The target was BrxF, a P-loop-containing protein of the bacterial BREX-3 system, possibly represented here by a single domain. Its binding site was a largely helical surface, where exposed hydrophobic side chains lay among charged and polar ones.

Target sequence: MIEQTTQLEQAIQQAASQYFRLVILAGAPGSGKTAALQSVAQRAGCELVKVNLELSKRMLELTRIQRSRQVERLFKEIVSGQPGDVVILDNLEILFDADLEVEPLRLLQVSSRNRTVVASWNGSYVDGTLTYAEPGHPEFIQFKQTEAIVLPVQTTEGN

Starting design, a 63-residue minibinder: SALEAYLKILGEMLKLIEENPKTLSKERADRELKKRSKDYKNPQSIEDMREWLLKVRKEAAAR

Here is the predicted structure of the unmutated complex.
Amino acid sequence: MIEQTTQLEQAIQQAASQYFRLVILAGAPGSGKTAALQSVAQRAGCELVKVNLELSKRMLELTRIQRSRQVERLFKEIVSGQPGDVVILDNLEILFDADLEVEPLRLLQVSSRNRTVVASWNGSYVDGTLTYAEPGHPEFIQFKQTEAIVLPVQTTEGN
Amino acid sequence: SALEAYLKILGEMLKLIEENPKTLSKERADRELKKRSKDYKNPQSIEDMREWLLKVRKEAAAR
């Protein structure tokens, strides 16, 4: 059995040779994604970036229209401002807000061309399909081709 | 919208932090922001932020 943290570290190494150097940890809210990402960040000596907070800080003085027009640039600035080769992102729910009209997976992909990006994802990964939220939720969306290394959150072995 | 409500409260929190450096150290303020601002769509998270604002305003006013 491979621990989730070790599995993530192996995915980070594998991603370094990919066109999009993107690793996604997919699981339901409260499933342990933050704990796993915090452990990887600690071992790698980097911070766990809280995207909801950091992006919101930069949008406070913007109008509603300016937010949708600038969210991609602001997000890329957050990523580019992180030191080191690996950037670890958590709390990405704001990217799925319909008011911002941004494509979250595409944004992660383009931001991972020159940096390894690890991101939590509130959803699931089943049969090659990456899902955000649940059917019936206003922000529900599915991606059949991710061009990313997607890992489901593991429950503790022995359950 | 949930985003508009969150941004309003976050703005008030950041303004309060900036205006009260003696009541809130930079380290304490950063820790509290990360703890309380993580899920803008959870009503409990929004209420936790409001409670924090009220508490700090009272501390600052008591000086």
């Amino acid at each position: 059995m491979i621990e989730q943290t070790t599995q993530l570290e192996q995915a980070i190494q594998q991603a370094a040779s990919q066109y999009f150097r993107l690793v996604i940890l997919a699981g339901a809210p409260g499933s342990g994604k933050t704990a796993a990402l915090q452990s990887v960040a600690q071992r790698a000596g980097c911070e766990l970036v809280k995207v909801n907070l950091e992006l919101s800080k930069r949008m406070l003085e913007l109008t509603r229209i300016q937010r949708s027009r600038q969210v991609e640039r602001l997000f890329k600035e957050i990523v580019s401002g992180q030191p080191g080769d690996v950037v670890i992102l958590d709390n990405l729910e704001i990217l799925f807000d319909a008011d911002l009209e941004v494509e979250p997976l595409r944004l992660l992909q383009v931001s991972s061309r020159n940096r390894t990006v690890v991101a939590s994802w509130n959803g699931s990964y089943v049969d090659g399909t990456l899902t955000y939220a649940e059917p019936g939720h206003p922000e529900f969306i599915q991606f059949k081709q991710t061009e990313a290394i997607v890992l489901p959150v593991q429950t503790t072995e022995g359950n | 919208s949930a985003l508009e409500a969150y941004l309003k409260i976050l703005g008030e929190m950041l303004k309060l932090i900036e205006e009260n450096p003696k009541t809130l150290s930079k380290e304490r303020a950063d820790r509290e922001l990360k703890k309380r601002s993580k899920d803008y769509k959870n009503p409990q998270s929004i209420e936790d932020m409001r409670e924090w604002l009220l508490k700090v305003r009272k501390e600052a006013a008591a000086r």

Initially, the binder's first helix laid L3, Y6, L7, L10 and L14 across a patch that included target L53, S56, L60 and I94. A binder loop added contacts through K38, Y40 and K41. All structures and binding effects here were computed, not measured.

## Mutant 1

Relative to the starting design, L33H, D39K and K41V made a far poorer predicted binder. In the binder's loop, valine could not keep the salt bridge from K41 to target E139. None of the new residues held a steady contact and the binder shifted, but no single change could be blamed.

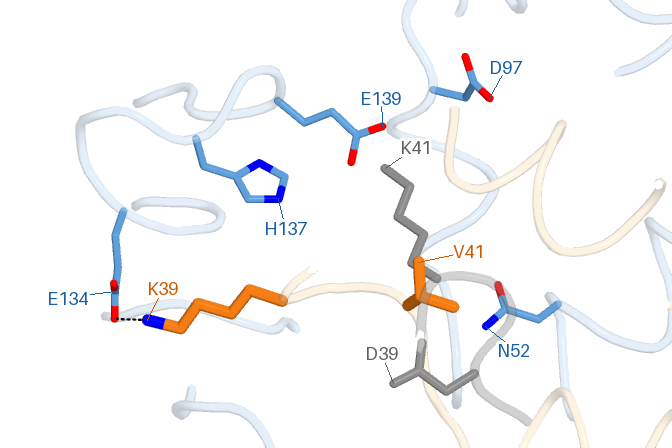
K41V and D39K near target N52, D97 and E139, with old side chains gray, new ones orange and target residues blue. Here and below, any dashes link polar atoms that lie close in one sampled model; the discussion ignores those that don't recur across predictions.

## Mutant 2

With L33F alone, predicted binding weakened sharply. This second-helix leucine had only grazed target L53 and K57, and phenylalanine made no lasting contact. Binder Y6, L10 and K38 also lost interactions, suggesting that the ring disturbed the surrounding packing.

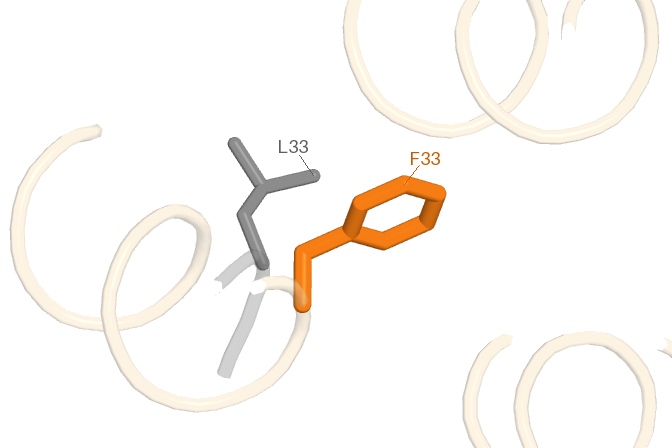
L33F, with the old binder overlaid on the new pose and no target residue near enough to draw.

## Mutant 3

When E4D, L33F and Y40L were applied, binding was expected to weaken greatly. Binder E4 had paired with target R67, and binder Y40 had hydrogen-bonded to target D97. The mutant could not be placed reliably, so the fate of those contacts was unknown, and L33F had already been costly alone.

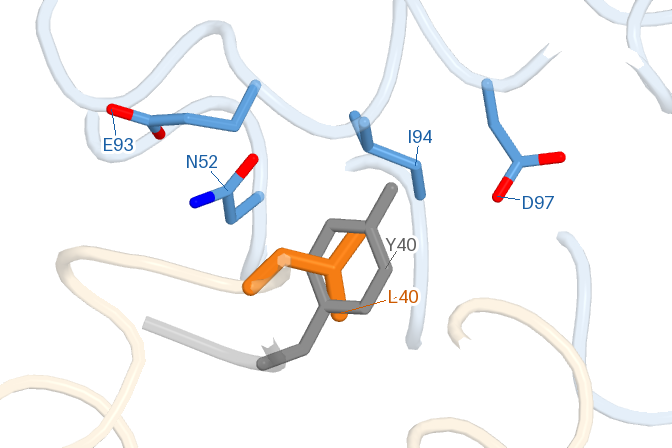
Y40L beside target N52, E93, I94 and D97.

## Mutant 4

Against the current lead, still the starting design, K38A gave a roughly equivalent predicted binder. This loop residue hydrogen-bonded to target N52 through its backbone, which probably explained why alanine served as well. The change was not kept.

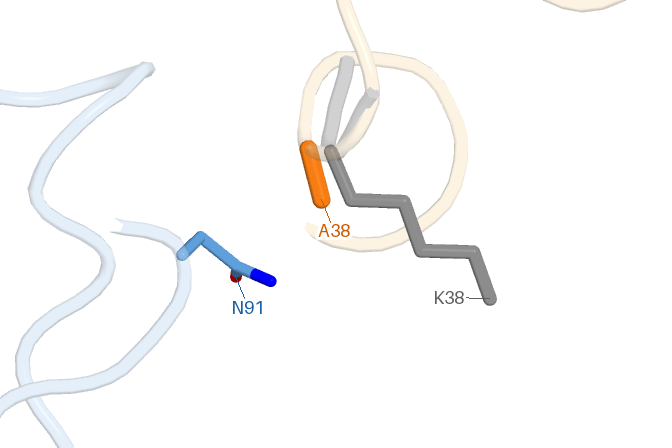
K38A with target N91.

## Mutant 5

With D39N, modelled binding improved, and this mutant became the current lead. The loop aspartate had only brushed target N52, whereas asparagine rested against target E93, as binder K41 now did too. Removing a negative charge plausibly eased the approach to that glutamate.

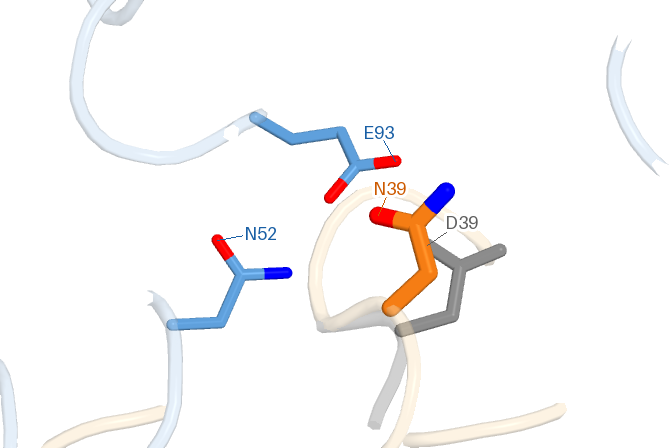
D39N near target N52 and E93.

## Mutant 6

When L7M, L10I and N39I were applied, binding was predicted to strengthen, and all three were carried forward. In the first helix, the longer, flexible methionine added target M59 to its contacts, while isoleucine at position 10 kept only target L60. Binder I39 made no steady contact, and the pose shifted, with binder S1 and L3 hydrogen-bonding to target D97. The credit could not be divided among the changes.

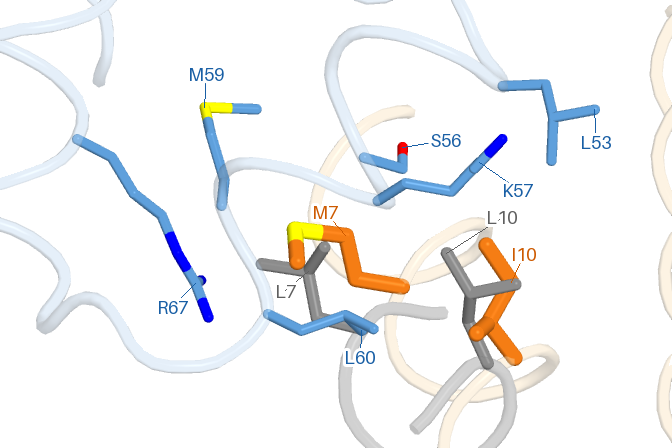
L7M and L10I facing target S56, M59, L60 and R67.

## Mutant 7

Relative to the current lead, Q44M left predicted binding about the same and was not kept. This third-helix position traded packing against target T34 and N91 for N52, while binder N42 lost its hydrogen bonds. Gains and losses may have balanced.

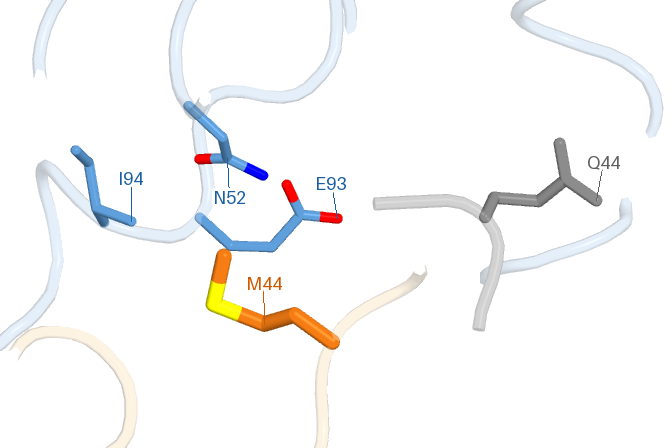
Q44M near target N52, E93 and I94, with the old binder overlaid on the new pose.

## Mutant 8

With the reversal M7L, computed binding weakened greatly, so methionine stayed. Leucine still touched target S56, L60 and R67, but lost M59, and the binder shifted. Reaching that target methionine seemed to matter in this background.

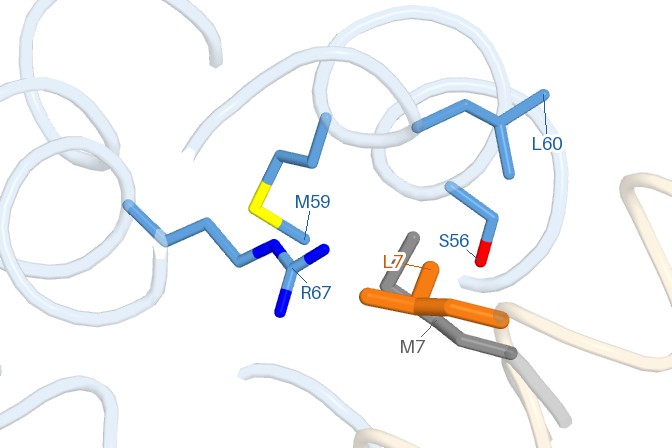
M7L among target S56, M59, L60 and R67.

## Mutant 9

When I10L, L14V and N42A were applied, the hold on the target was expected to weaken substantially. Binder L10 added contact with target S56 and K57, and position 14 remained peripheral. Alanine, however, could not make the loop asparagine's hydrogen bonds to target N91 and E93, a possible cause that was not tested alone.

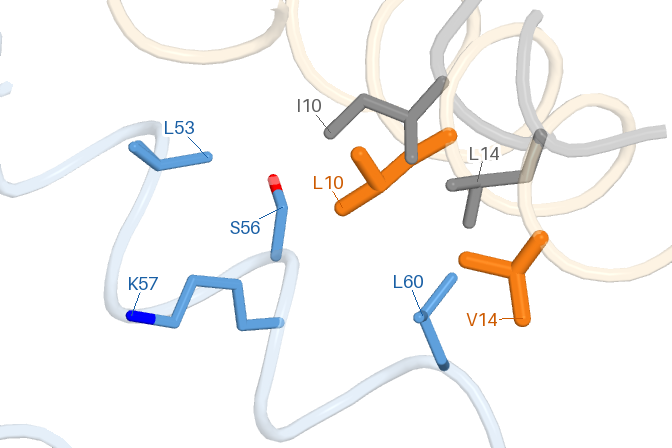
I10L and L14V opposite target L53, S56, K57 and L60.

## Mutant 10

Compared with the current lead, M7L, I10L and S45D made a better predicted binder, which took its place. This time binder L7 did reach target M59, and binder L10 touched target S56 as well as L60. In the third helix, D45 kept serine's hydrogen bond to target N52 and also packed against it, despite the nearby negative charge of target E93. Since M7L alone had been harmful, its effect evidently depended on the accompanying changes.

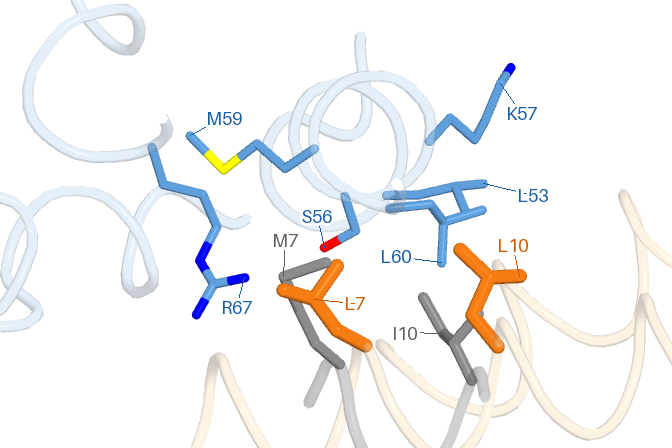
M7L and I10L against target S56, M59, L60 and R67.

## Mutant 11

With D48W, predicted binding weakened. Tryptophan preserved this third-helix position's packing against target K50 and a hydrogen bond to target N91, but a neutral ring could not form aspartate's salt bridge to the lysine. That loss was the likely cost.

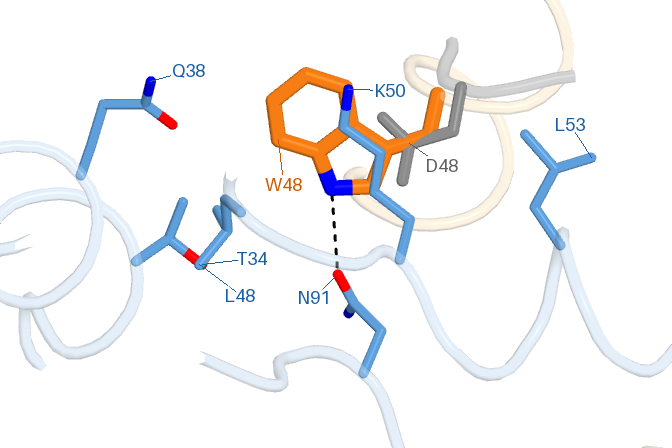
D48W near target K50, L53 and N91.

## Mutant 12

When Y6A was applied, modelled binding fell steeply. The first-helix tyrosine had covered target L53 and S56, whereas alanine made no stable contact, and binder L10 also lost target S56. A methyl group was probably too small to fill the space.

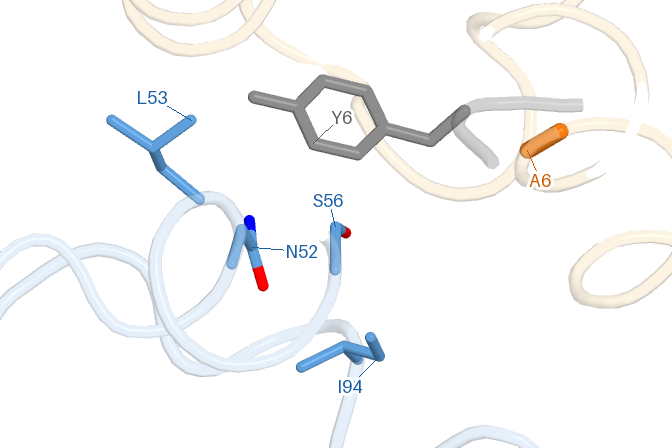
Y6A beside target N52, L53, S56 and I94.

## Mutant 13

Against the current lead, Y6L, L10I and D48E made a much poorer predicted binder. Binder L6 only skimmed the surface, and binder I10 lost target S56. Glutamate retained the salt bridge to target K50 but not the hydrogen bond to target N91. Losing the tyrosine may again have mattered, although the changes were not separated.

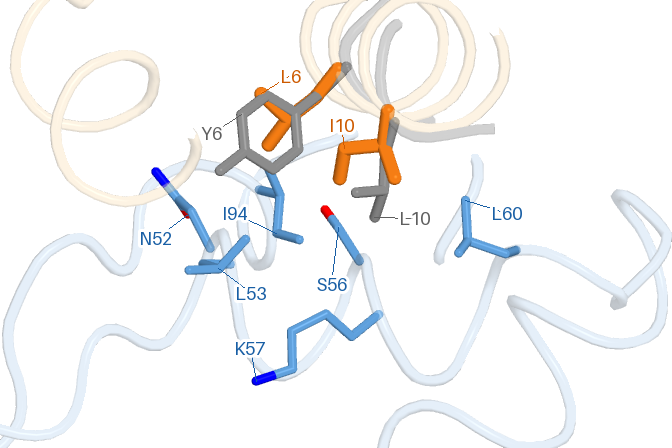
Y6L and L10I near target N52, L53, S56 and L60.

## Mutant 14

With L7F, L10E and N42D, computed binding weakened drastically. No dependable arrangement of the complex emerged, so contacts could not explain the result. Added bulk at binder position 7, or new acids near target L60 and E93, might have been responsible.

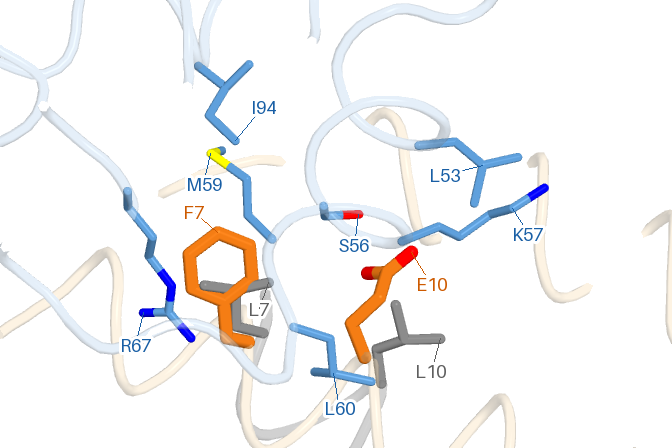
L7F and L10E with target S56, M59, L60 and R67.

## Mutant 15

When L10N, D48T and W52Q were applied, binding was expected to become far weaker. The binder's placement was again uncertain. Previously, binder L10 had packed against target L60, and third-helix W52 against target L53 and K57. Making both polar while removing the charge facing target K50 plausibly took away too much support.

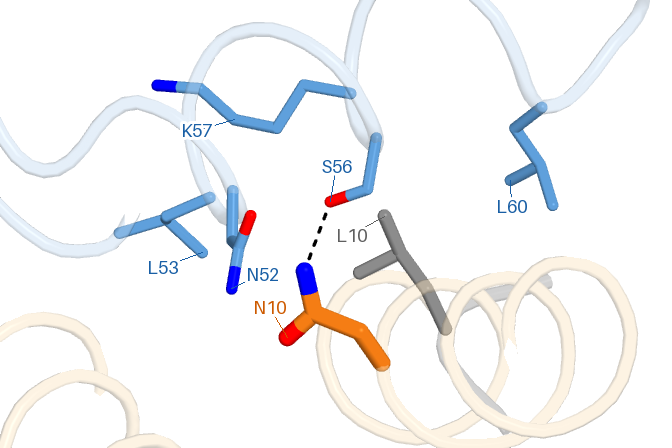
L10N near target L53, S56, K57 and L60.

## Mutant 16

Relative to the current lead, L3A, E4Y and L7E made a far poorer predicted binder. Along the first helix, A3 kept target I94 but lost D97 and L100, and binder Y4 found no steady partner. Binder E7 gained a salt bridge to target R67 while losing target M59 and L60. The new charge pair apparently could not repay the lost hydrophobic packing.

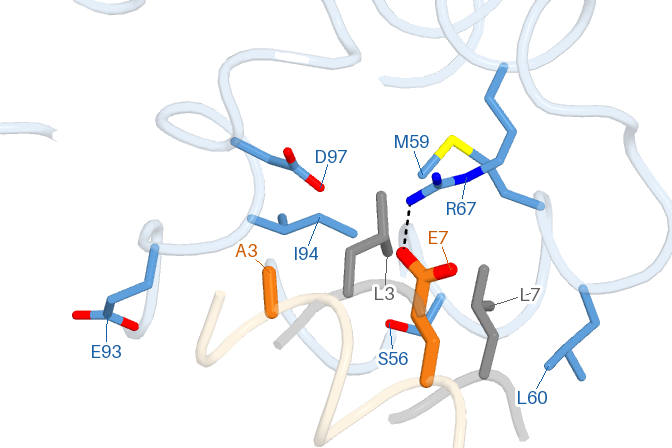
L7E and L3A near target M59, L60, R67 and I94.

## What the predictions favored

Mutant 10 was the best design overall, predicted to bind far better than the start, with a confidently modelled interface. Positions 7 and 10 had returned to leucine, leaving only N39I's isoleucine and S45D's aspartate as differences.

Final sequence: SALEAYLKILGEMLKLIEENPKTLSKERADRELKKRSKIYKNPQDIEDMREWLLKVRKEAAAR

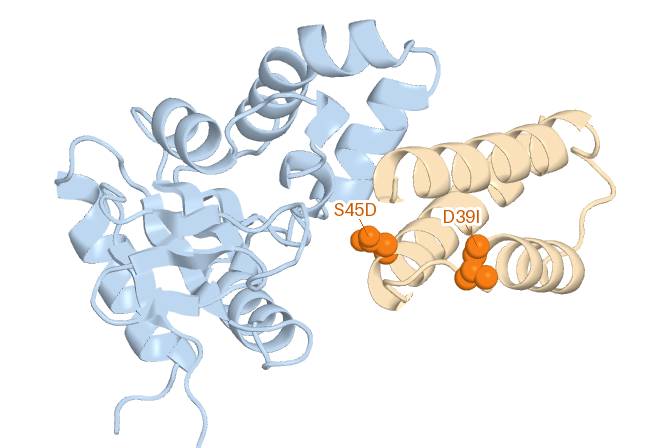
The final complex, with the target pale blue, the binder pale orange and the net changes D39I and S45D as orange spheres.

The predictions favored a hydrophobic face on the binder's first helix: L3 against target I94 and L100, aromatic Y6 over target L53 and S56, leucine or methionine at position 7 reaching target M59, and an aliphatic residue at position 10 against target L60. Those last two positions were best judged together.

On the binder's third helix, they favored an aspartate at 48, paired with target K50. Binder D45 met target N52, and binder W52 covered target L53 and K57, though neither was tested alone. An uncharged residue seemed to suit binder position 39.

They disfavored phenylalanine at binder position 33, a small side chain at 6 and tryptophan at 48, as well as every combination that put a charged or polar residue at 7 or 10.